# Substitutions in a nanobody against an Algoriphagus HPt domain-containing protein

Target, an HPt domain-containing protein from Algoriphagus (possibly a single domain of it): MTNNYPELHQRIAEMSEGDDDFKMELTMAIYNGLQELLQKYQEGHQEQDQVKIQQIRHKVKPTIAMFEFDDLAESLASGKEILESVGFGDQFTSHAEQFLNLVRKAITEVEYLTK

Starting nanobody: QVQLQESGGGLVQAGGSLRLSCAASGINPGLQILAWYRQTPGKQRERIAIIIPFDDIKYVDSVKGRFTISRDDAKNTMYLQMNSLIPEDTAVYYCNLRVFLGGRLLSFWGRGTQVTVSS

A model of the two together, with the target as the first chain:
């Protein structure tokens, strides 16, 4: 296990302001949202559905920024540029494989915080 | 700097509806946790509705099904639609904004708007 997001626990704790139940609600919301990101991005790629990709990107960007998932933010921006310039194809497939691996790592780190 | 201004409060009969607005200025939309609180005299502020990450929404049981929190990022405004009001909803309603700036959590509050529900 790597610690790709060393300040994530602190940011969640500060946002919850000492309320342990709210801390768990917030952590679960981040976990479930990253799971949805994984699912919808993969579906959008498999279906060649640019609208689905655009929608999930738009939905997650504020949270990605708020909790400083910077690698996800950079990869999302790259994927947007690829789709807008050349569309679906080998370049986007390579990007999607790398992006989904980053999302899986983020999910694993948030999952540790649910314990 | 950051300012929050509530509006839409007032006197309403039981069973009626009100829509509260909270206009924000001095801050960029979209990087925020947004909440409504209410307070009656002699009691602590109670968080009644909140929008948390990935636009997940939570309500306290006493307002669930009657109140709806929402936001309009284009207008930098948050709303609370209050339906089926009862006298126990009488309170000062506050909007609240939480955001990380420079590695610190900052919390901003509006001045409040009075809601009075008559029987």
């Amino acid at each position: 296990m790597t610690n790709n997001y060393p300040e994530l626990h602190q940011r969640i704790a500060e946002m919850s302001e000492g309320d342990d139940d709210f801390k768990m609600e917030l952590t679960m919301a981040i976990y479930n949202g990253l799971q949805e990101l994984l699912q919808k991005y993969q579906e959008g790629h498999q279906e060649q559905d640019q609208v689905k990709i655009q929608q999930i990107r738009h939905k997650v960007k504020p949270t990605i920024a708020m909790f400083e998932f910077d690698d996800l933010a950079e990869s999302l921006a790259s994927g947007k540029e690829i789709l807008e310039s050349v569309g679906f194809g080998d370049q986007f497939t390579s990007h999607a494989e790398q992006f989904l691996n980053l999302v899986r790592k983020a999910i694993t780190e948030v999952e540790y915080l649910t314990k | 700097q950051v300012q929050l201004q509530e509006s839409g409060g007032g006197l309403v009969q039981a069973g009626g509806s009100l829509r509260l607005s909270c206009a924000a200025s001095g801050i960029n939309p979209g990087l925020q946790i947004l909440a409504w609180y209410r307070q009656t005299p002699g009691k602590q502020r109670e968080r009644i509705a909140i929008i948390i990450p990935f636009d997940d929404i939570k309500y306290v049981d006493s307002v669930k099904g009657r109140f709806t929190i929402s936001r309009d990022d284009a207008k930098n405004t948050m709303y609370l639609q209050m339906n089926s009001l009862i006298p126990e909803d009488t309170a000062v309603y506050y909007c609240n904004l939480r955001v990380f700036l420079g590695g610190r959590l900052l919390s901003f509050w509006g001045r409040g708007t009075q809601v009075t529900v008559s029987s």

The site was largely helical. The nanobody's CDR2 loop covered a mostly nonpolar surface spanning target Phe22 to Leu34 and Val60 to Phe67, while CDR3 met a more charged patch formed by target Arg11, Glu14, Met15 and Glu17.

All structures and binding effects described here, however plausible, were computed rather than measured. Each design was built on and compared with the best so far, the incumbent. Numbering is sequential along each chain and follows no antibody scheme. In every contact, the nanobody residue is named before its target partners.

## G30Y, I33Y and F54W

In the starting nanobody, Gly30 grazed target Pro62, and Ile33 lay against Met15 and Met66. Phe54 sat among target Ile30, Gly33, Leu34, Val60 and Thr63, with a backbone hydrogen bond to Thr63. Enlarging all three residues was predicted to weaken binding.

Tyr30 rested on Pro62, and Tyr33 exchanged Met66 for Phe22. Trp54 added Lys59 and bonded to the Gly33 backbone, but lost the Thr63 hydrogen bond, which may have outweighed the added packing.

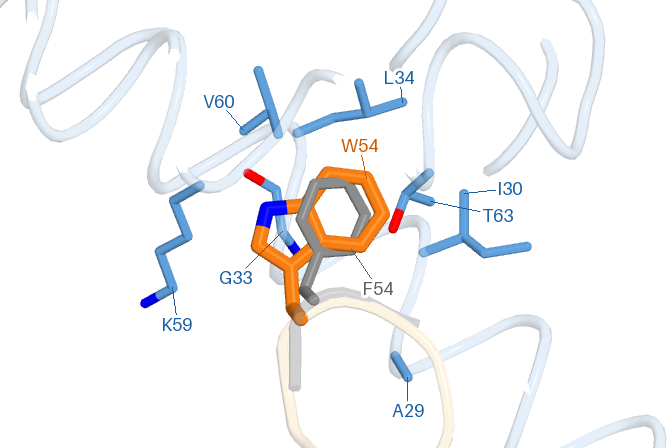
F54W, with the old side chain in gray, the new one in orange and target residues, including Ile30, Gly33 and Thr63, in blue. Each close-up shows one of several predicted models, with close polar atoms joined by dashes; the text follows the consensus of the predictions, so the two can differ.

## I33V

Ile33, which touched target Met15 and Met66, was shortened by one carbon. Computed binding stayed about level, and the incumbent remained. Val33 kept only Met15, suggesting that the Met66 contact contributed little.

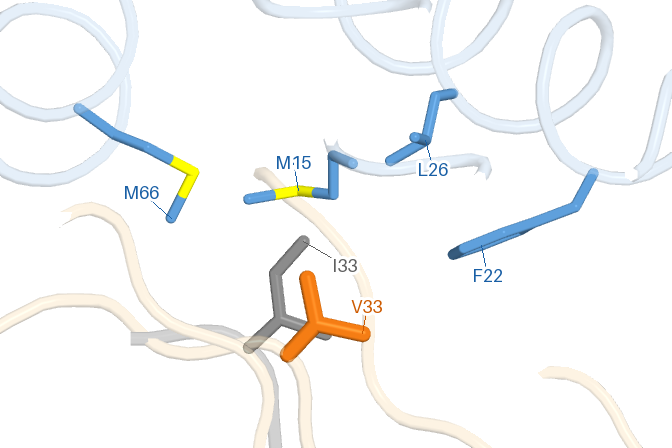
I33V beside target Met15, Phe22, Leu26 and Met66.

## G30V, F54V, R98Q and F100L

Gly30 and Phe54 were replaced along with two CDR3 residues: Arg98, salt-bridged to target Glu17, and Phe100, which covered Arg11, Glu14 and Met15. The design ranked far worse. It could not be placed reliably on the target, perhaps because two aromatic rings and a charge were removed at once.

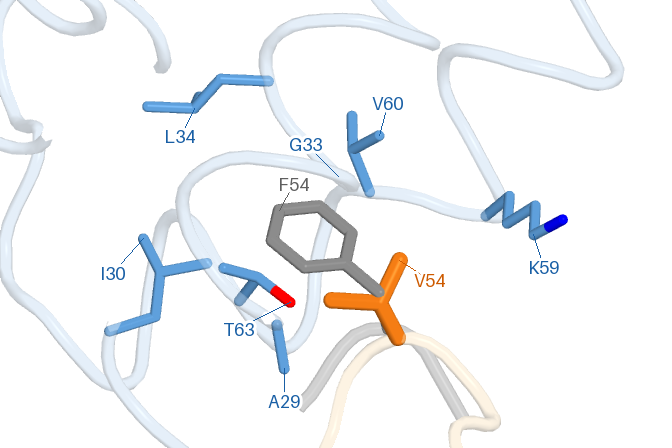
F54V with target Ile30, Gly33, Leu34, Val60 and Thr63.

## I33T, F54Y and G103Y

Hydroxyl groups were introduced at Ile33, next to the two target methionines, and at Phe54 in its pocket. Gly103, which skimmed Arg11 and Glu14, became tyrosine. Predicted affinity fell sharply, and no dependable binding orientation emerged. The cost of burying polar groups against nonpolar surface was one possible cause.

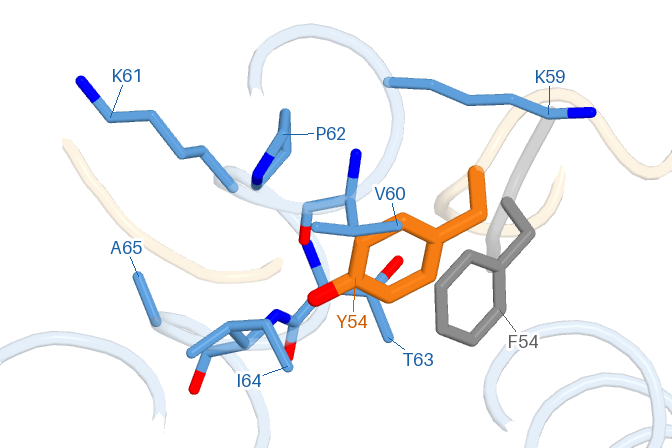
F54Y, overlaid on the earlier design's pose, with target Lys59 through Ala65.

## I52L

Ile52 in CDR2 contacted target Phe22, Leu26 and Ala29. With its isomer leucine, the design ranked better and became the incumbent.

Leu52 lay against Glu25 and Ala29. Nanobody Asp56 also reached Ala29, while Ile33 lost Met66. Moving the branch point away from the backbone may have let the loop settle better on the target helix, although the contacts showed no obvious gain.

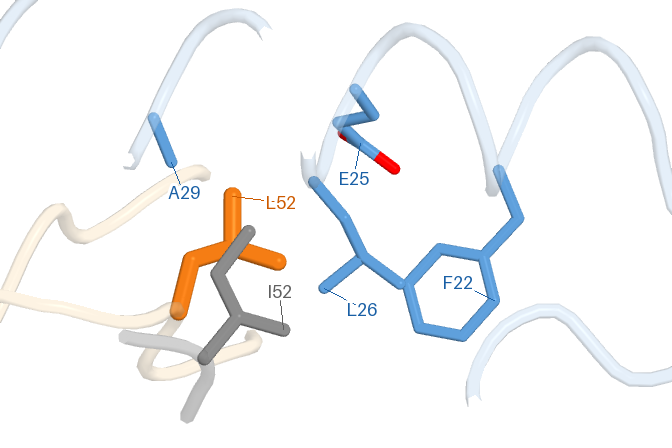
I52L against target Phe22, Glu25, Leu26 and Ala29.

## Q32T, I33M, R98I and G103I

In the new incumbent, Gln32 touched target Met66, Ile33 touched Met15, and Arg98 paired with Glu17 while leaning on Phe22. Gly103 had no consistent partner. Computed binding went down when all four were replaced.

Met33 added Leu26, Ile103 grazed Glu14, and the nanobody's Gly102 backbone bonded to Arg11. However, Thr32 scarcely reached Met66, and Ile98 made no lasting contact. Loss of the salt bridge was a likely contributor.

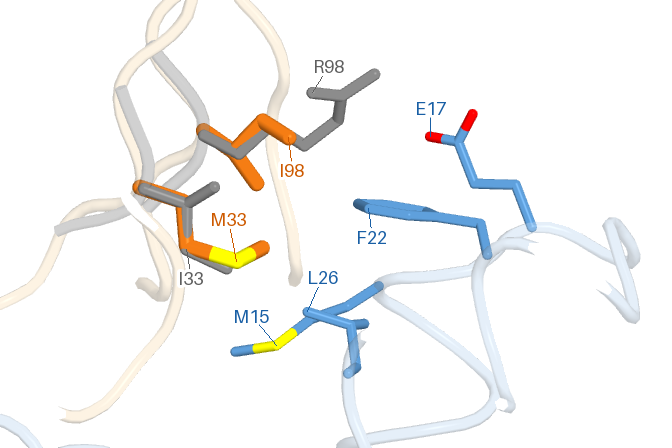
I33M and R98I near target Met15, Glu17, Phe22 and Leu26.

## D56E, V99A and L105A

Asp56, resting on target Ala29, was lengthened. Alanine replaced both Val99, which had no stable contact, and Leu105, which lay across Glu14, Met15 and Glu17. Predicted affinity rose, and all three substitutions were carried forward.

Glu56 kept Ala29 and formed a hydrogen bond to Asn32. Ala99 brushed Met15, and Ala105 retained Glu14 and Met15. Elsewhere, Ile33 regained Met66 and Pro53 gained Ala29, while Leu52 lost Glu25. Glutamate's longer reach may have helped, as may the removal of nonpolar bulk beside target Glu17, but the effects were not separated.

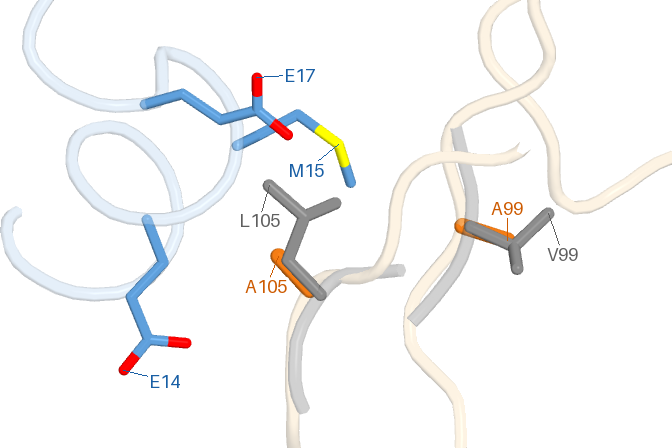
L105A and V99A beside target Glu14, Met15 and Glu17.

## P53W, E56F and F100H

Pro53 was nested among target Leu26, Ala29, Ile30, Thr63 and Phe67. Glu56 bonded to Asn32, and Phe100 now touched Arg11, Met15 and Met66. Substituting these three was predicted to weaken binding greatly.

Trp53 extended to Ile12 and Met15, and His100 kept the same partners. Phe56 could not keep the hydrogen bond, and Phe54 lost Leu34. The bulky tryptophan may have unsettled CDR2, a cost that a new salt bridge from nanobody Lys58 to Glu25 apparently did not offset.

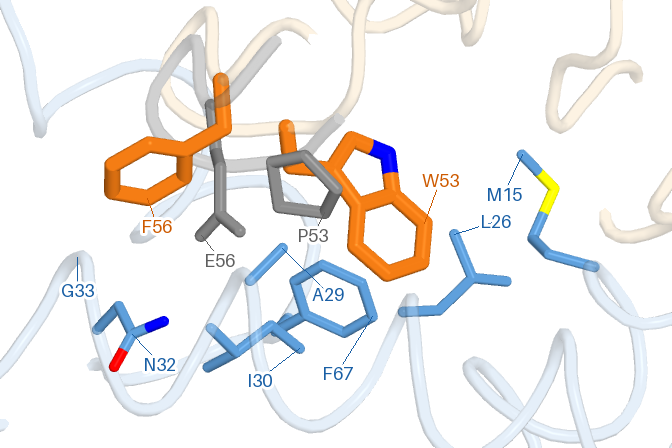
P53W and E56F with target Met15, Leu26, Ala29, Asn32 and Phe67.

## G30H, L52S and P53G

Gly30, at the edge of target Pro62, became histidine. Leu52, on Ala29, and Pro53, in its nonpolar niche, were both made smaller. The design ranked lower.

His30 packed against Pro62, but Ser52 and Gly53 made only glancing contacts. Lost hydrophobic packing and a more flexible CDR2 were both reasonable explanations.

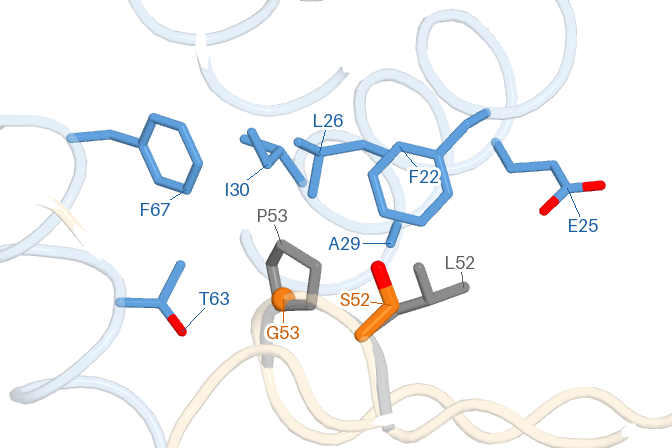
P53G and L52S near target Leu26, Ala29, Ile30 and Thr63.

## I50W, F54L, R98T and F100L

Ile50 rested on target Phe22, and Phe54 filled a pocket that now included Ile64. Arg98 engaged Met15, Glu17 and Phe22, while Phe100 spanned Arg11, Met15 and Met66. With all four changed, computed binding went down steeply.

Trp50 hydrogen-bonded to Glu25, but Leu54 lost Ile30, Leu34, Ile64 and the Thr63 bond. Thr98 kept only Met15, and Leu100 lost Arg11. The smaller side chains probably loosened both CDR2 and CDR3.

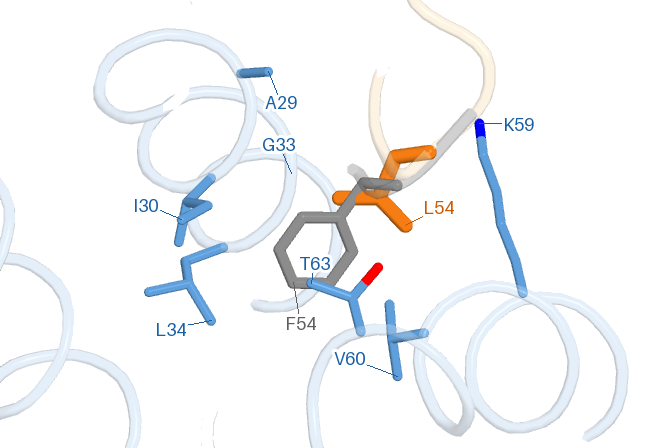
F54L among target Ile30, Gly33, Leu34, Lys59, Val60 and Thr63.

## F100D

Aspartate replaced the Phe100 ring that lay on target Arg11, Met15 and Met66. Predicted affinity fell.

Asp100 formed a salt bridge with Arg11, but it left both methionines and came close to the like charge of target Glu68. This single substitution suggested that covering the nonpolar patch was worth more than an ion pair in mixed electrostatic surroundings.

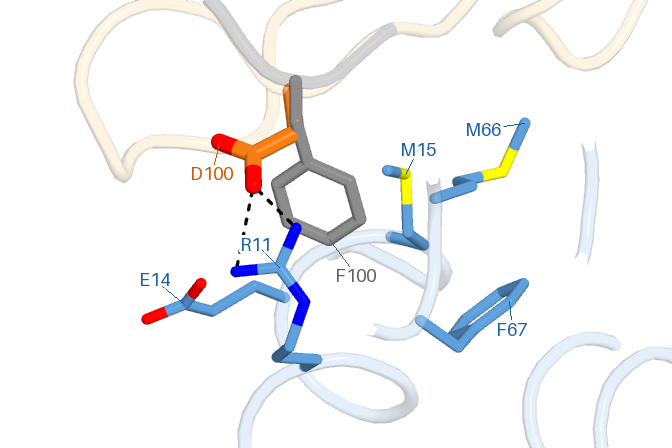
F100D beside target Arg11, Glu14, Met15, Met66 and Phe67.

## L31I

Leu31 in CDR1, which touched target Pro62, became isoleucine. The design ranked about the same and was not adopted. Ile31 met Met66 instead, and Pro53 lost Thr63. One nonpolar contact seemed to have been traded for another of similar value.

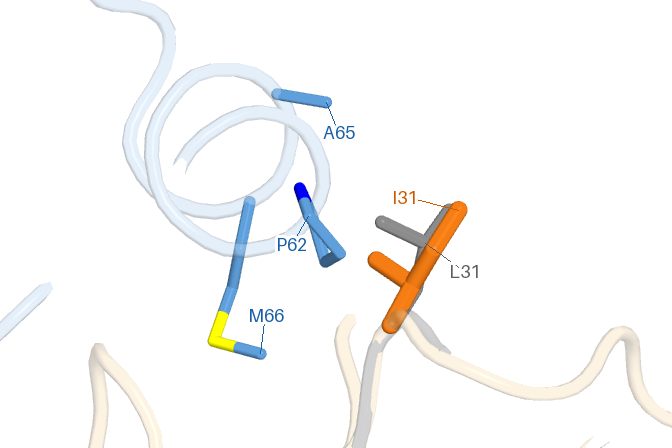
L31I near target Pro62, Ala65 and Met66.

## F54T, F100Y, G103L and S107G

Phe54 in its pocket and Phe100 on the methionine patch were changed together with Gly103, which skimmed target Arg11 and Glu14, and Ser107, which skimmed Glu17. This combination ranked far lower.

Tyr100 hydrogen-bonded to Glu14 and the Arg11 backbone, while Leu103 and Gly107 stayed peripheral. Thr54 touched only Ala29, and Pro53 lost Ala29, Ile30 and Thr63. Emptying the pocket probably cost more than the new bonds returned.

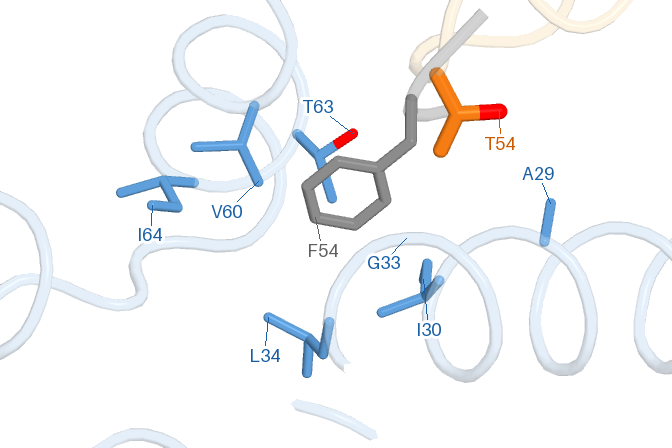
F54T with target Ala29, Ile30, Leu34, Val60, Thr63 and Ile64.

## G30I, Q32A, I33V and R104I

Gly30, Gln32 and Arg104 made only faint contact with target Pro62, Met66 and Glu14, respectively, while Ile33 lay against Met15 and Met66. The four substitutions were predicted to strengthen binding, and the design became the incumbent.

Nanobody Ile30 packed against Pro62, Ala32 still grazed Met66, Val33 kept Met15, and Ile104 had no regular partner. Leu52 regained Glu25 and Phe100 reached Phe67, although Pro53 lost Thr63. Covering target Pro62 may have contributed, but tyrosine and histidine had also done so in lower-ranked designs, and I33V alone had been neutral. No single substitution could be credited.

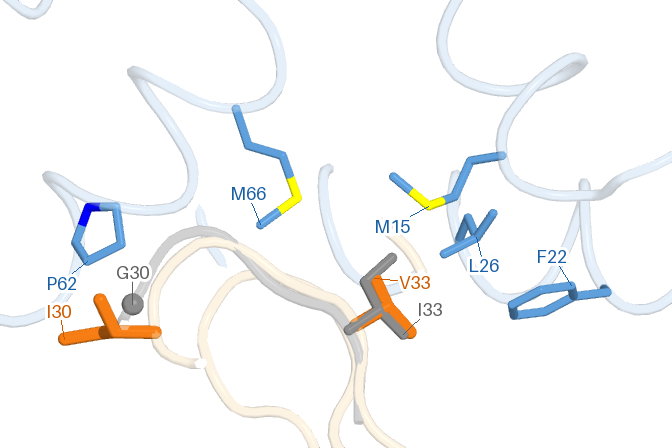
I33V and G30I with target Met15, Phe22, Pro62 and Met66.

## L31I, P53R and F100D

Leu31, on target Pro62, became isoleucine. Charged residues replaced Pro53, which touched Leu26, Ala29, Ile30 and Phe67 of the target, and Phe100, which touched Arg11, Met15, Met66 and Phe67. Predicted affinity fell a long way, and the complex could not be modelled with confidence. F100D had already been unfavorable alone, and an arginine in a nonpolar niche probably added to the penalty.

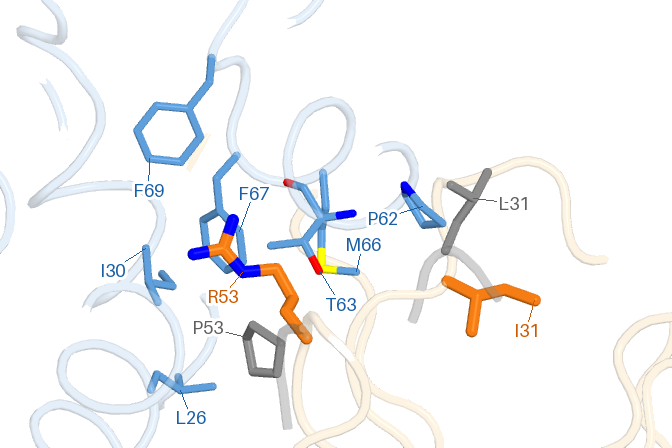
P53R and L31I, overlaid on the earlier design's pose, with target Leu26, Ile30, Pro62, Met66 and Phe67.

## I50M, P53V and L106E

This design altered Ile50 on target Phe22, Pro53 in its niche, and Leu106, which only brushed Glu17. Computed binding went down.

Met50 kept Phe22, Val53 traded Phe67 for Thr63 and Met66, and nanobody Val33 shifted from Met15 to Phe22. The contacts did not clearly explain the decline. Loss of proline's backbone restraint, or the charge of Glu106 near target Glu17, may have mattered.

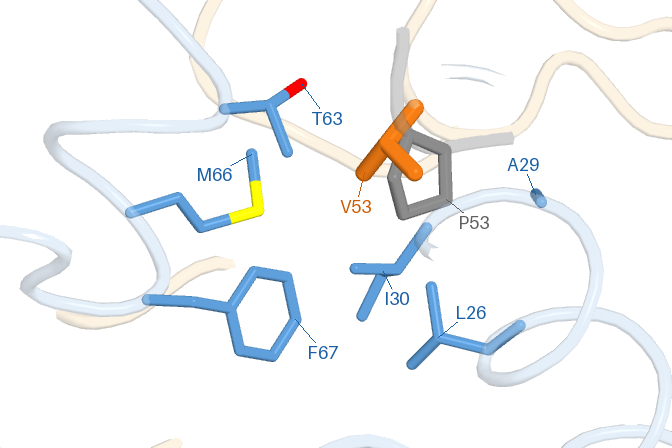
P53V among target Leu26, Ala29, Ile30, Thr63, Met66 and Phe67.

## L52F, F54K and R98Y

Leu52 lay on target Glu25 and Ala29, Phe54 occupied its pocket, and Arg98 bridged to Glu17 while touching Met15 and Phe22. The design replacing them ranked much worse and yielded no trustworthy bound structure. Lysine would be costly to bury in the pocket and tyrosine cannot form the salt bridge, so either could have contributed.

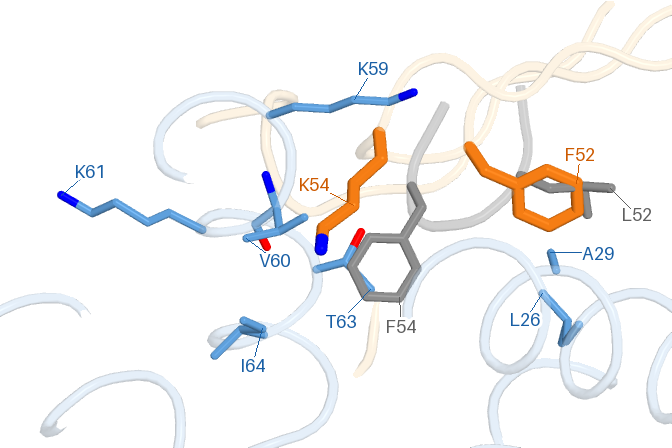
F54K and L52F, overlaid on the earlier design's pose, with target Leu26, Ala29, Val60, Thr63 and Ile64.

## V33I, P53N and F54R

Val33, on target Met15, reverted to isoleucine. Polar residues replaced Pro53 and Phe54, which together covered the nonpolar surface around target Ile30. These changes were predicted to weaken binding severely.

Ile33 packed more widely, and Asn53 hydrogen-bonded to the Ala29 backbone, but Arg54 touched only Lys59. The tip of CDR2 had given up its hydrophobic contacts, the most likely source of the loss.

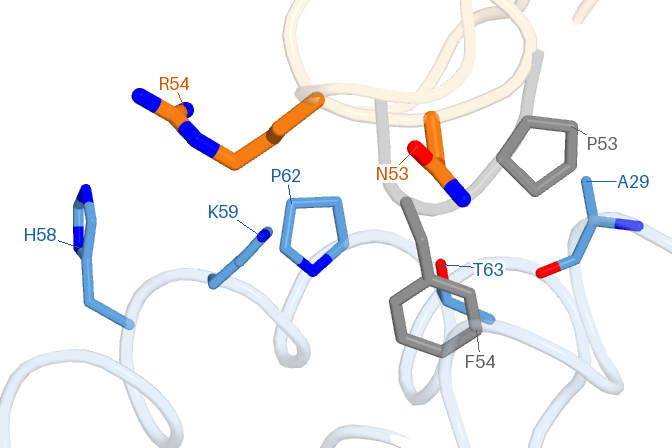
F54R and P53N, with the old nanobody overlaid on the new pose, near target Ala29, Lys59, Pro62 and Thr63.

## A32V, F54Y and R98M

Ala32 lightly touched target Met66, Phe54 reached into the pocket as far as Ile64, and Arg98 paired with Glu17. After their replacement, predicted affinity fell substantially.

Val32 packed against Pro62, Thr63 and Met66. Tyr54 kept the Thr63 bond and every pocket contact except Ile64, and Met98 kept arginine's neighbors without the salt bridge. Leu31 lost Pro62, Leu52 lost Ala29 and Phe100 lost Phe67, though other contacts formed. Packing alone did not explain so large a fall; a buried hydroxyl and the missing charge were possible causes.

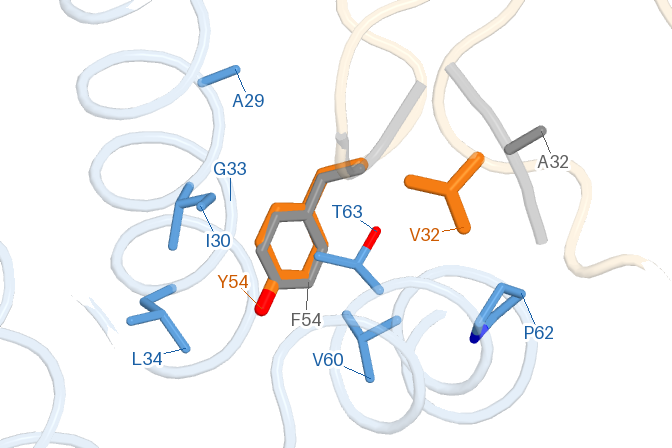
F54Y and A32V with target Ile30, Gly33, Leu34, Val60, Pro62 and Thr63.

## The design combining G30I, Q32A, I33V, I52L, D56E, V99A, R104I and L105A

The last incumbent was the best design overall. It ranked far better than the starting nanobody, and its interface was predicted with confidence.

Final nanobody: QVQLQESGGGLVQAGGSLRLSCAASGINPILAVLAWYRQTPGKQRERIAIILPFDEIKYVDSVKGRFTISRDDAKNTMYLQMNSLIPEDTAVYYCNLRAFLGGIALSFWGRGTQVTVSS

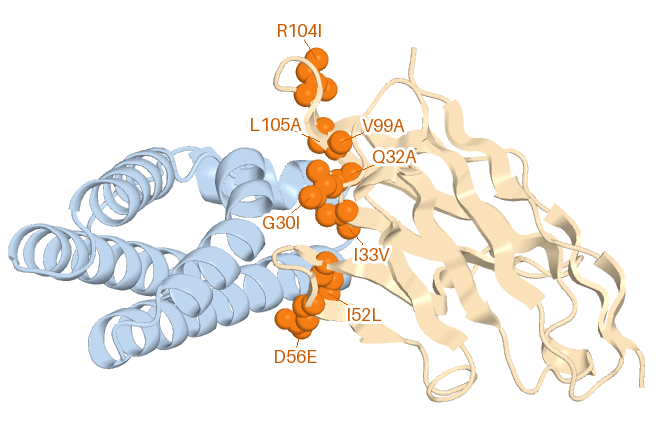
The final complex, with the target in pale blue, the nanobody in pale orange and side chains that differ from the start as orange spheres.

## What the predictions favored

The predictions favored a hydrophobic CDR2 tip. Nanobody Phe54 filled the pocket lined by target Ile30, Gly33, Leu34, Val60, Thr63 and Ile64, and the compact Pro53 fitted beside it against Leu26, Ala29 and Phe67. Every design that changed either residue ranked lower, although neither was changed alone. Leucine at nanobody position 52 outranked isoleucine in a direct comparison, and glutamate at 56, part of a favorable combination, reached target Asn32.

In CDR3, the preferred residues were Arg98, paired with target Glu17, and Phe100, spread over Arg11, Met15, Met66 and Phe67. The evidence for arginine came only from combined substitutions, whereas phenylalanine directly outranked aspartate. The margins were more permissive, accepting aliphatic residues at nanobody positions 30, 31, 33 and 104 and alanine at 32, 99 and 105.

The computed rankings argued against shrinking, enlarging or adding polarity to nanobody positions 53 and 54, removing the positive charge at 98, or placing an acid at 100. New hydrogen bonds and salt bridges did not rescue designs that gave up this nonpolar core.